# Side-chain changes in an antibody Fv against Group-specific protein

Target, Group-specific protein: MKVEIKVTFEYVDITRLGDIEQCSKPKTVRIQFDLTKEGSFLSGSFSIPFDEYKEMKYEDLINRIHEKTS

Starting Fv, heavy (HC) and light (LC) chains, each numbered sequentially: VH: QVQLVQSGAEVKKPGASVKVSCKAFGYTFTSYLIHWVRQAPGQGLEWVGWINPYNGKTNYAQKFQGRVTMTRDTSISTAYMELSRLRSDDTAVYYCARFDIQEPQDDIWGQGTMVTVSS VL: DIQMTQSPSSVSASVGDRVTIACRASESIDMLLNWYQQRPGKAPQLLIYAGWFLQSGVPSRFSGSGSGTDFTLTINSLQPEDFATYYCQQYLSSRFTFGGGTKLEIK

Computed backbone of the complex, before any changes:
């Protein structure tokens, strides 16, 4: 079983061109995943508050993907 | 195709200045900082500073404050780094890079510009 | 500025070995850390982003772990193409800082 993950950090304060140097921490993390198992392919996405994400372990993220795909 | 293309190698004498260019392709130039990073032969990576191409604001590493000037020309999607009062320990490859703080997997590096400072 | 301390500065290992490279930040950077691989004469290439996530095309023998101040890059079952220098880099601050690098030499 193979899982590929793409992470997008979403900042509250990036609302205009020219604001890109002001952000220090994201607010939300968007997780996009591709799951490959025995030739089957499944993809999806979900969001986590950054304050929750930073306390997770990689295994927690993988378990959450499995929960959402079962 | 998203890329950063830098100007060619430079050979300079101590006390001179050098100006390296970095032209952006395939993305909105004004939407991302352009960082400059250098690497002396056999040494590690050293951050020089950034420029915000939208408004022209800059931020320099303390080591380079007073000797580096970063500018841009938005009409040709090009960033510049000028280093003055060159000394031999400024010999390095100078990279420009675009880093996306929202999607850090989407970093883009220029090919590097060798600047050699010798007597 | 946030200091990044990387160790060891070099390591020599055999094909098939497990190699671990450490990186420590002078203050918490949460998970906002990248690992780069650099081959001689080339620009750095992103290997791992946000502490853990493999860049597209990076073999699964590479892994990142840690958060806060202490981070680790692990290469399981070292291959000849893994000969390179590895750098950690923080991006909590837009004033980027890099670790000093770890040169991996294959015996």
């Amino acid at each position: 079983m193979k899982v590929e993950i793409k992470v997008t950090f979403e900042y509250v304060d990036i609302t205009r061109l020219g604001d890109i140097e002001q952000c220090s921490k994201p607010k939300t993390v968007r997780i996009q995943f591709d799951l490959t198992k025995e030739g089957s392919f499944l993809s999806g996405s979900f969001s986590i508050p950054f304050d929750e994400y930073k306390e997770m372990k990689y295994e927690d993220l993988i378990n959450r993907i499995h929960e959402k795909t079962s | 195709q998203v890329q950063l293309v830098q100007s060619g190698a430079e050979v300079k004498k101590p006390g001179a200045s050098v100006k390296v260019s970095c032209k952006a392709f395939g993305y909105t130039f004004t939407s991302y900082l352009i960082h400059w990073v250098r690497q002396a032969p056999g040494q590690g990576l050293e951050w020089v500073g950034w420029i915000n191409p939208y408004n022209g604001k800059t931020n320099y590493a303390q080591k380079f404050q007073g000797r580096v000037t970063m500018t841009r020309d938005t009409s040709i999607s090009t960033a510049y780094m000028e280093l003055s009062r060159l000394r031999s320990d400024d010999t390095a490859v100078y990279y420009c890079a675009r880093f996306d703080i929202q999607e850090p997997q989407d970093d883009i590096w220029g090919q590097g510009t060798m600047v050699t400072v010798s007597s | 500025d946030i200091q990044m301390t990387q160790s060891p500065s070099s390591v020599s290992a055999s094909v098939g070995d497990r190699v671990t490279i450490a990186c420590r930040a002078s203050e918490s950077i949460d998970m906002l850390l990248n690992w780069y691989q650099q081959r001689p004469g080339k620009a750095p290439q992103l290997l791992i982003y946000a502490g853990w996530f493999l860049q597209s095309g990076v073999p699964s023998r590479f892994s990142g772990s840690g958060s806060g101040t202490d981070f680790t890059l692990t290469i399981n079952s070292l291959q000849p193409e893994d000969f390179a220098t590895y750098y950690c880099q923080q991006y909590l601050s837009s004033r980027f800082t890099f670790g000093g690098g770890t040169k991996l030499e294959i015996k």

All structures and binding effects here were computed, and would need experiments to confirm them.

## 1. HC E103I

HC E103, in CDR-H3, formed a salt bridge with target K6 and lay against target T8. Isoleucine had essentially no effect on predicted binding, so the starting design remained the incumbent.

The new side chain only grazed target T8. LC D30 also lost its salt bridge to target K54, while LC S94 gained a hydrogen bond to the target E21 backbone. The charge at HC 103 appeared dispensable.

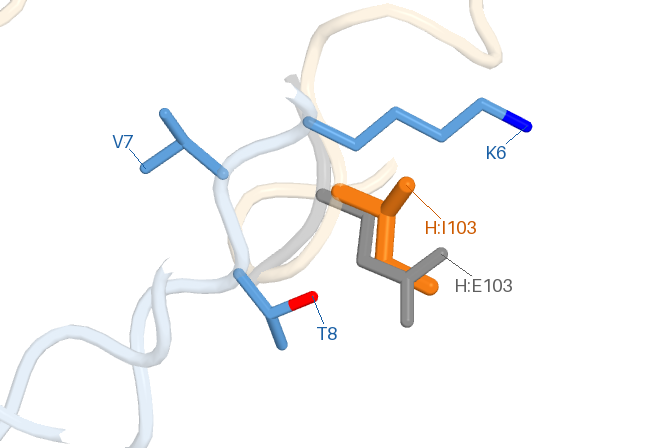
HC E103I beside target K6, V7 and T8, with the old side chain gray, the new one orange and target residues blue. The close-ups each come from a single predicted structure, whose polar contacts are dashed; only those that persist from model to model count as bonds in the text.

## 2. LC M31Q + LC F53K

LC M31, in CDR-L1, touched target Y53 and K54, while LC F53, in CDR-L2, met target I5, V7, Y53, Y58 and L61. The pair made the modelled hold on the target far looser and was discarded.

No reliable pose emerged, so new contacts could not be read. Placing lysine against a hydrophobic patch was a plausible cause, though losing the methionine may also have mattered.

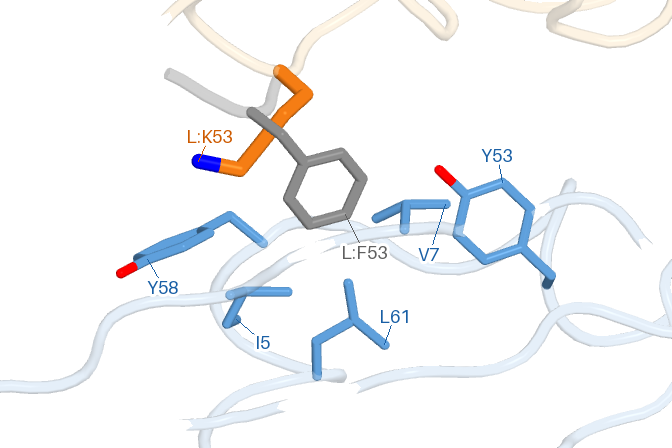
LC F53K with target I5, V7, Y53, Y58 and L61.

## 3. HC S31E + LC R95S

HC S31, in CDR-H1, brushed target L17 and I20; LC R95, in CDR-L3, had no consistent partner. This candidate brought no real predicted gain or loss, and the incumbent stayed.

HC E31 skimmed the target loop from R16 to D19, LC S95 remained unengaged, and HC L33 lost contact with target E21. Both changed sites seemed too peripheral to matter much.

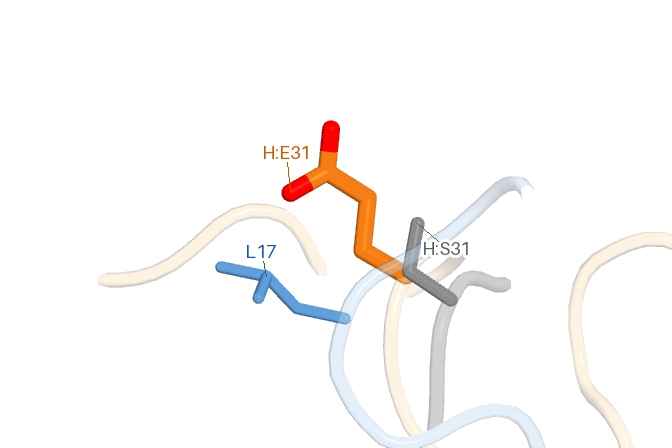
HC S31E near target L17.

## 4. HC Y54F

HC Y54, in CDR-H2, rested against target L17. With phenylalanine there, computed binding moved in neither direction, and the change was not kept.

The ring now touched target L17 only lightly, suggesting that neither the hydroxyl nor close packing there contributed much.

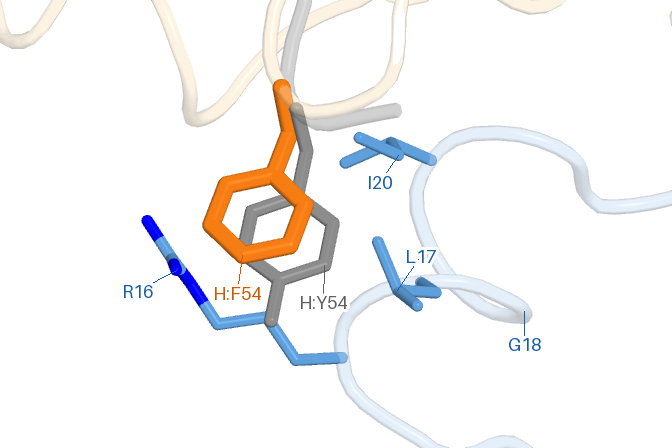
HC Y54F beside target R16, L17, G18 and I20.

## 5. LC F53V + LC Y91F

LC F53 spanned target strand residues I5 and V7 and helix residues Y53, Y58 and L61. LC Y91, in CDR-L3, just reached target F9. With both changes in place, predicted binding was stronger, and this candidate became the incumbent.

LC V53 kept only the strand contacts, while LC F91 settled against target F9. Framework residue LC Y49 gained a hydrogen bond to the target V7 backbone, and LC W52 lost target K57. Removing a hydroxyl may have eased ring packing, and the smaller valine may have let the strand approach, but neither change was tested alone.

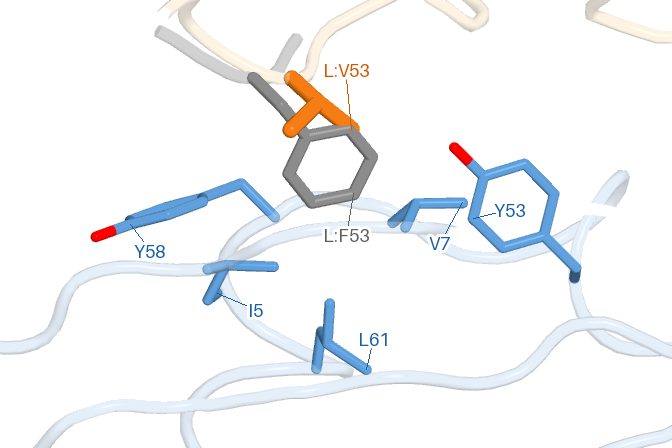
LC F53V with target I5, V7, Y53, Y58 and L61.

## 6. HC Q102F + LC F91H

HC Q102, in CDR-H3, shared a backbone hydrogen bond with target F9 and touched target Y11 and I14. LC F91 lay against target F9. Together the changes weakened predicted binding and were dropped.

HC F102 kept its predecessor's contacts and added target I20, and LC H91 still met target F9. Hydrogen bonds also appeared from HC Y54 to target R16 and from the HC I101 backbone to target Y11. The contacts therefore did not explain the decline; burying a polar histidine was one possible cost.

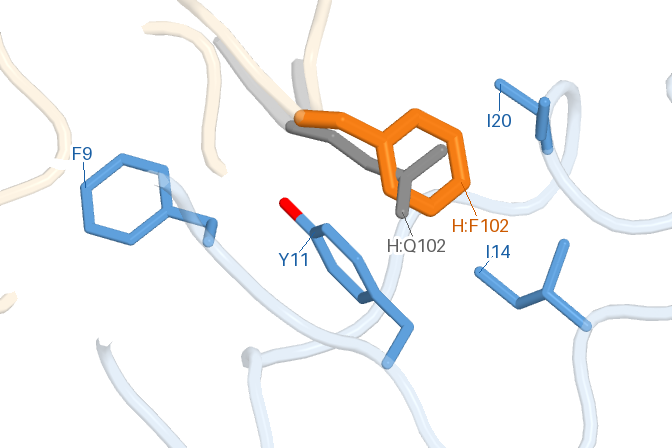
HC Q102F among target F9, Y11, I14 and I20.

## 7. HC S31R

In the incumbent, HC S31 made glancing contact with target R16. Arginine left the modelled hold neither tighter nor looser and was not adopted.

It brought a positive charge close to target R16, and LC Y49 lost its packing against target V7. HC 31 had now tolerated both charges, probably because water screened this edge of the interface.

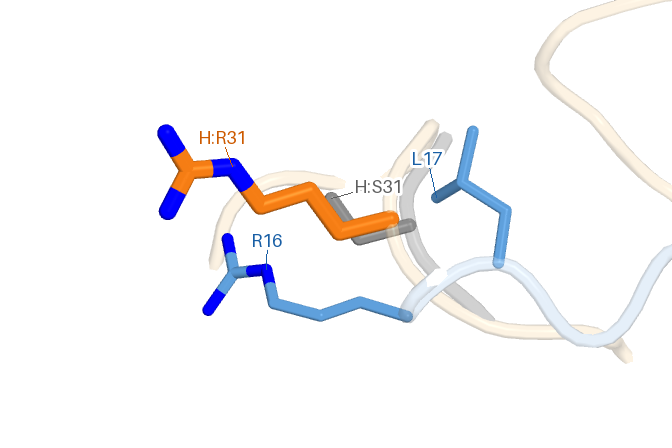
HC S31R near target R16 and L17.

## 8. HC Y54H + HC I101L

HC Y54 grazed target L17, and HC I101, in CDR-H3, leaned on target Y11. The candidate came out about even in predicted binding, so the incumbent stood.

HC H54 had no lasting contact. HC L101 touched target Y11 and I20 and hydrogen-bonded to the former through its backbone. Leucine seemed a fair substitute for isoleucine, although opposing effects could have cancelled.

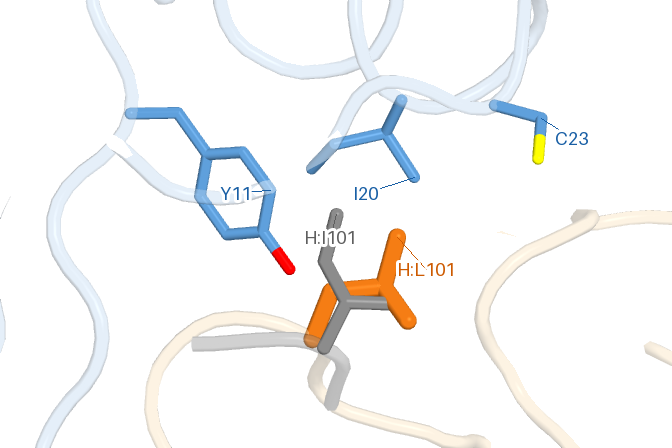
HC I101L with target Y11, I20 and C23.

## 9. HC Y54L + LC L32I

HC Y54 still brushed target L17, while LC L32, in CDR-L1, sat against target F9, P26 and F50. Computed binding moved upward, and both changes entered the incumbent.

HC L54 found no stable partner. LC I32 exchanged target F9 for K25 and kept the other contacts. HC E103 and LC W52 gained hydrogen bonds to target T8 and Y53, respectively, while HC P104 left target F9. Isoleucine, branching nearer the backbone, may have fitted the target loop better, though its share of the gain was not isolated.

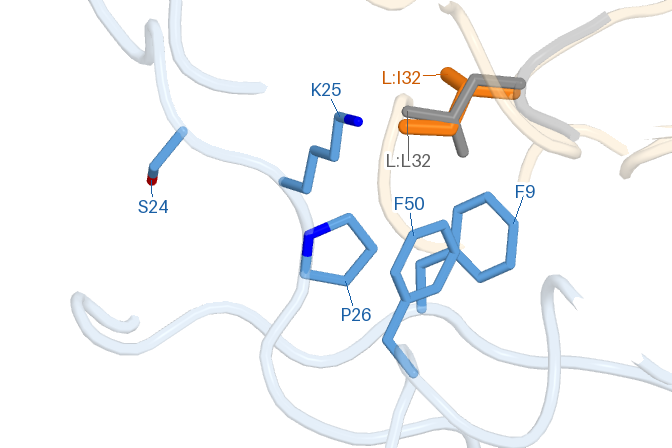
LC L32I among target F9, S24, K25, P26 and F50.

## 10. LC W52F

LC W52, in CDR-L2, contacted target I5, Y53, Y58 and L61 and hydrogen-bonded to target Y53. With phenylalanine in place, predicted binding was stronger than for the incumbent, and the change was carried forward.

LC F52 gave up that bond and target I5 but added target M56 and K57. LC A50 now met target Y53, and HC E103 lost its bond to target T8. The smaller ring probably seated better against the helical patch, outweighing the lost polar contacts.

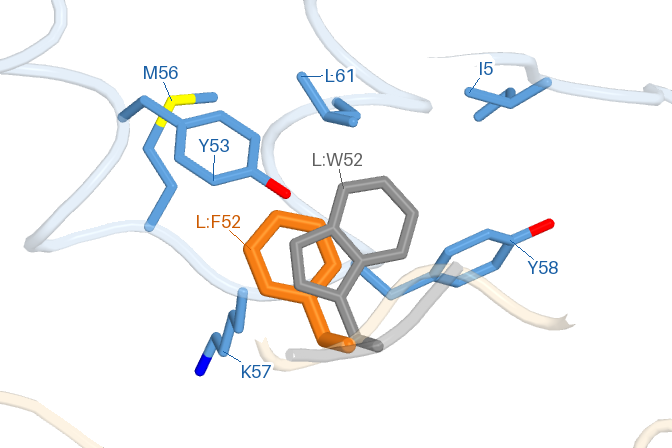
LC W52F with target I5, Y53, M56, K57, Y58 and L61.

## 11. HC W50H

HC W50, in CDR-H2, lightly touched target I20 and E21. Histidine had no appreciable effect on predicted binding, and tryptophan was retained.

HC H50 made no persistent contact, implying that the large ring had supplied little.

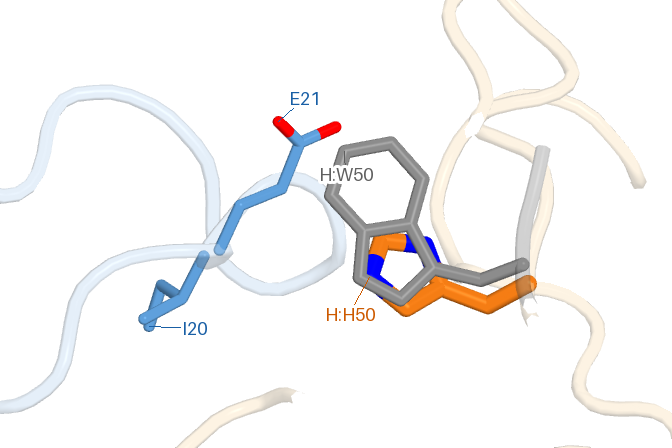
HC W50H near target I20 and E21.

## 12. LC I32F + LC L92F

LC I32 touched target K25, P26 and F50, and LC L92, in CDR-L3, lay along target C23 and K25. The two phenylalanines loosened the modelled hold and were set aside.

LC F32 traded target K25 for F9, and LC F92 disengaged. HC P104 regained target F9, but the HC I101 backbone bond to target Y11 and the LC D30 contact with target K54 disappeared. One or both rings may have been too bulky beside the target loop.

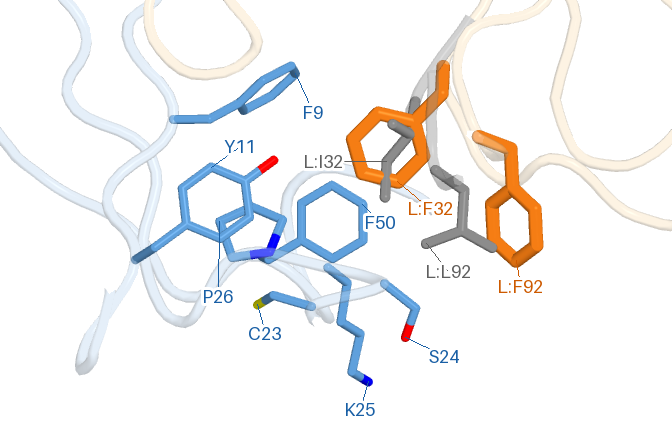
LC I32F + LC L92F with target F9, Y11, C23 to P26 and F50.

## 13. HC D100I + LC D30N

HC D100, in CDR-H3, skimmed target L17. LC D30, in CDR-L1, formed a salt bridge with target K25 and touched target F50 and K54. This candidate was dropped, as it was predicted to bind far worse.

The pose shifted. LC N30 hydrogen-bonded to target K57 and the K54 backbone and touched target M56, while LC M31 reached target M56 to Y58. HC I100 had no steady partner, and CDR-H3 lost its backbone bonds to target F9 and Y11. Neutralizing LC D30 may have released an anchor, or HC D100I may have disturbed its own loop.

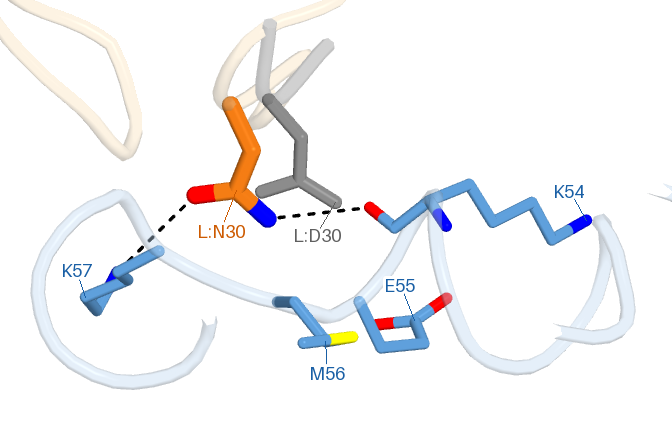
LC D30N near target K54, E55, M56 and K57, with the old binder laid onto the new pose.

## 14. LC L92D + LC S93D

LC L92 rested on target C23 and K25, and neighboring LC S93 just reached target C23. Computed binding fell steeply, leaving the incumbent in place.

Neither aspartate engaged the target. LC D30, I32 and F91 lost packing against target K54, K25 and F9, respectively, although HC N52 gained a hydrogen bond to target E21 and HC P104 met target F9. Despite the nearby lysine, this site seemed to favor nonpolar contact over short acidic side chains, which are costly to strip of water.

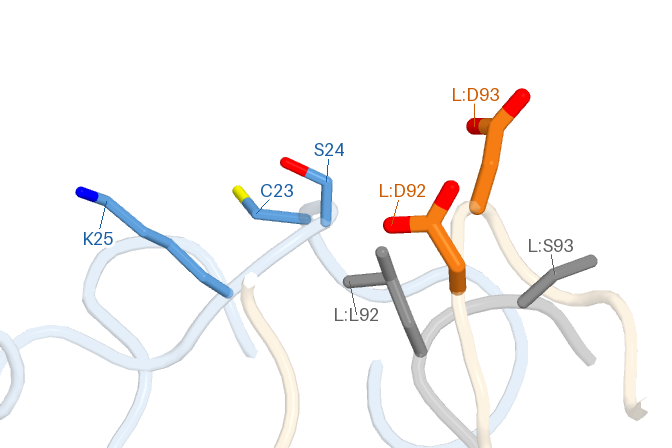
LC L92D + LC S93D beside target C23, S24 and K25.

## 15. HC I101V

HC I101 touched target Y11 and I20, with a backbone hydrogen bond to the former. With valine in place, predicted binding was about the same as for the incumbent, which was retained.

HC V101 kept both interactions with target Y11 but lost I20, while HC L33 gained target L17. A shorter aliphatic side chain apparently sufficed.

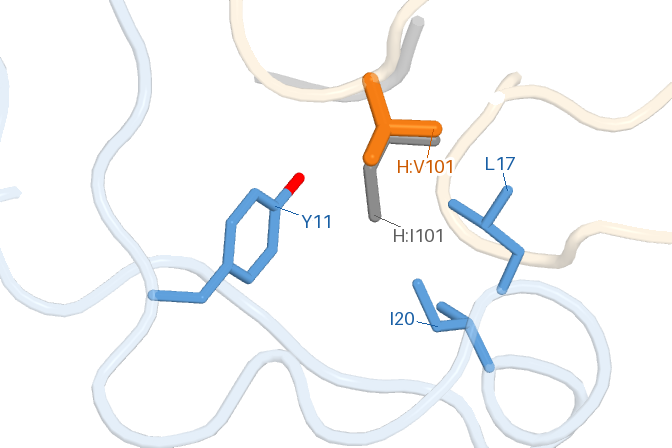
HC I101V with target Y11, L17 and I20.

## The final design and what the predictions favored

Candidate 10 was best overall, with far better predicted binding than the start and a confidently modelled interface. It carried HC Y54L + LC L32I + LC W52F + LC F53V + LC Y91F.

Final sequence: VH: QVQLVQSGAEVKKPGASVKVSCKAFGYTFTSYLIHWVRQAPGQGLEWVGWINPLNGKTNYAQKFQGRVTMTRDTSISTAYMELSRLRSDDTAVYYCARFDIQEPQDDIWGQGTMVTVSS VL: DIQMTQSPSSVSASVGDRVTIACRASESIDMILNWYQQRPGKAPQLLIYAGFVLQSGVPSRFSGSGSGTDFTLTINSLQPEDFATYYCQQFLSSRFTFGGGTKLEIK

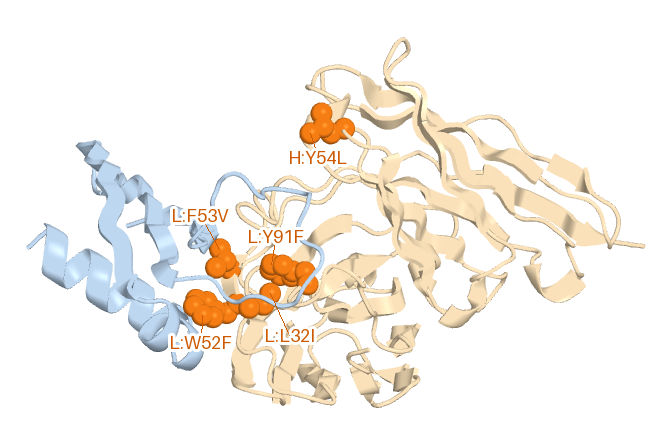
The whole final complex, with the target pale blue, the binder pale orange and side chains that differ from the start as orange spheres.

The predictions favored a nonpolar light-chain surface of moderate bulk: phenylalanine at LC 52 against target Y53, Y58 and L61, valine at LC 53 on target V7, and phenylalanine at LC 91 on target F9. Around target K25 they favored aliphatic LC I32 and L92, with acidic LC D30 supplying a salt bridge. Only the LC 52 preference was established by a single change.

On the heavy chain, they favored backbone bonds from HC 101 and 102 to target Y11 and F9, with an aliphatic residue at HC 101 and glutamine retained at HC 102. HC 31, 50, 54 and 103 were tolerant.

The changes to avoid, all inferred from pairs, were polar or charged groups on the hydrophobic contacts, aromatic bulk at LC 32, LC 92 or HC 102, and joint removal of the LC D30 and HC D100 carboxylates.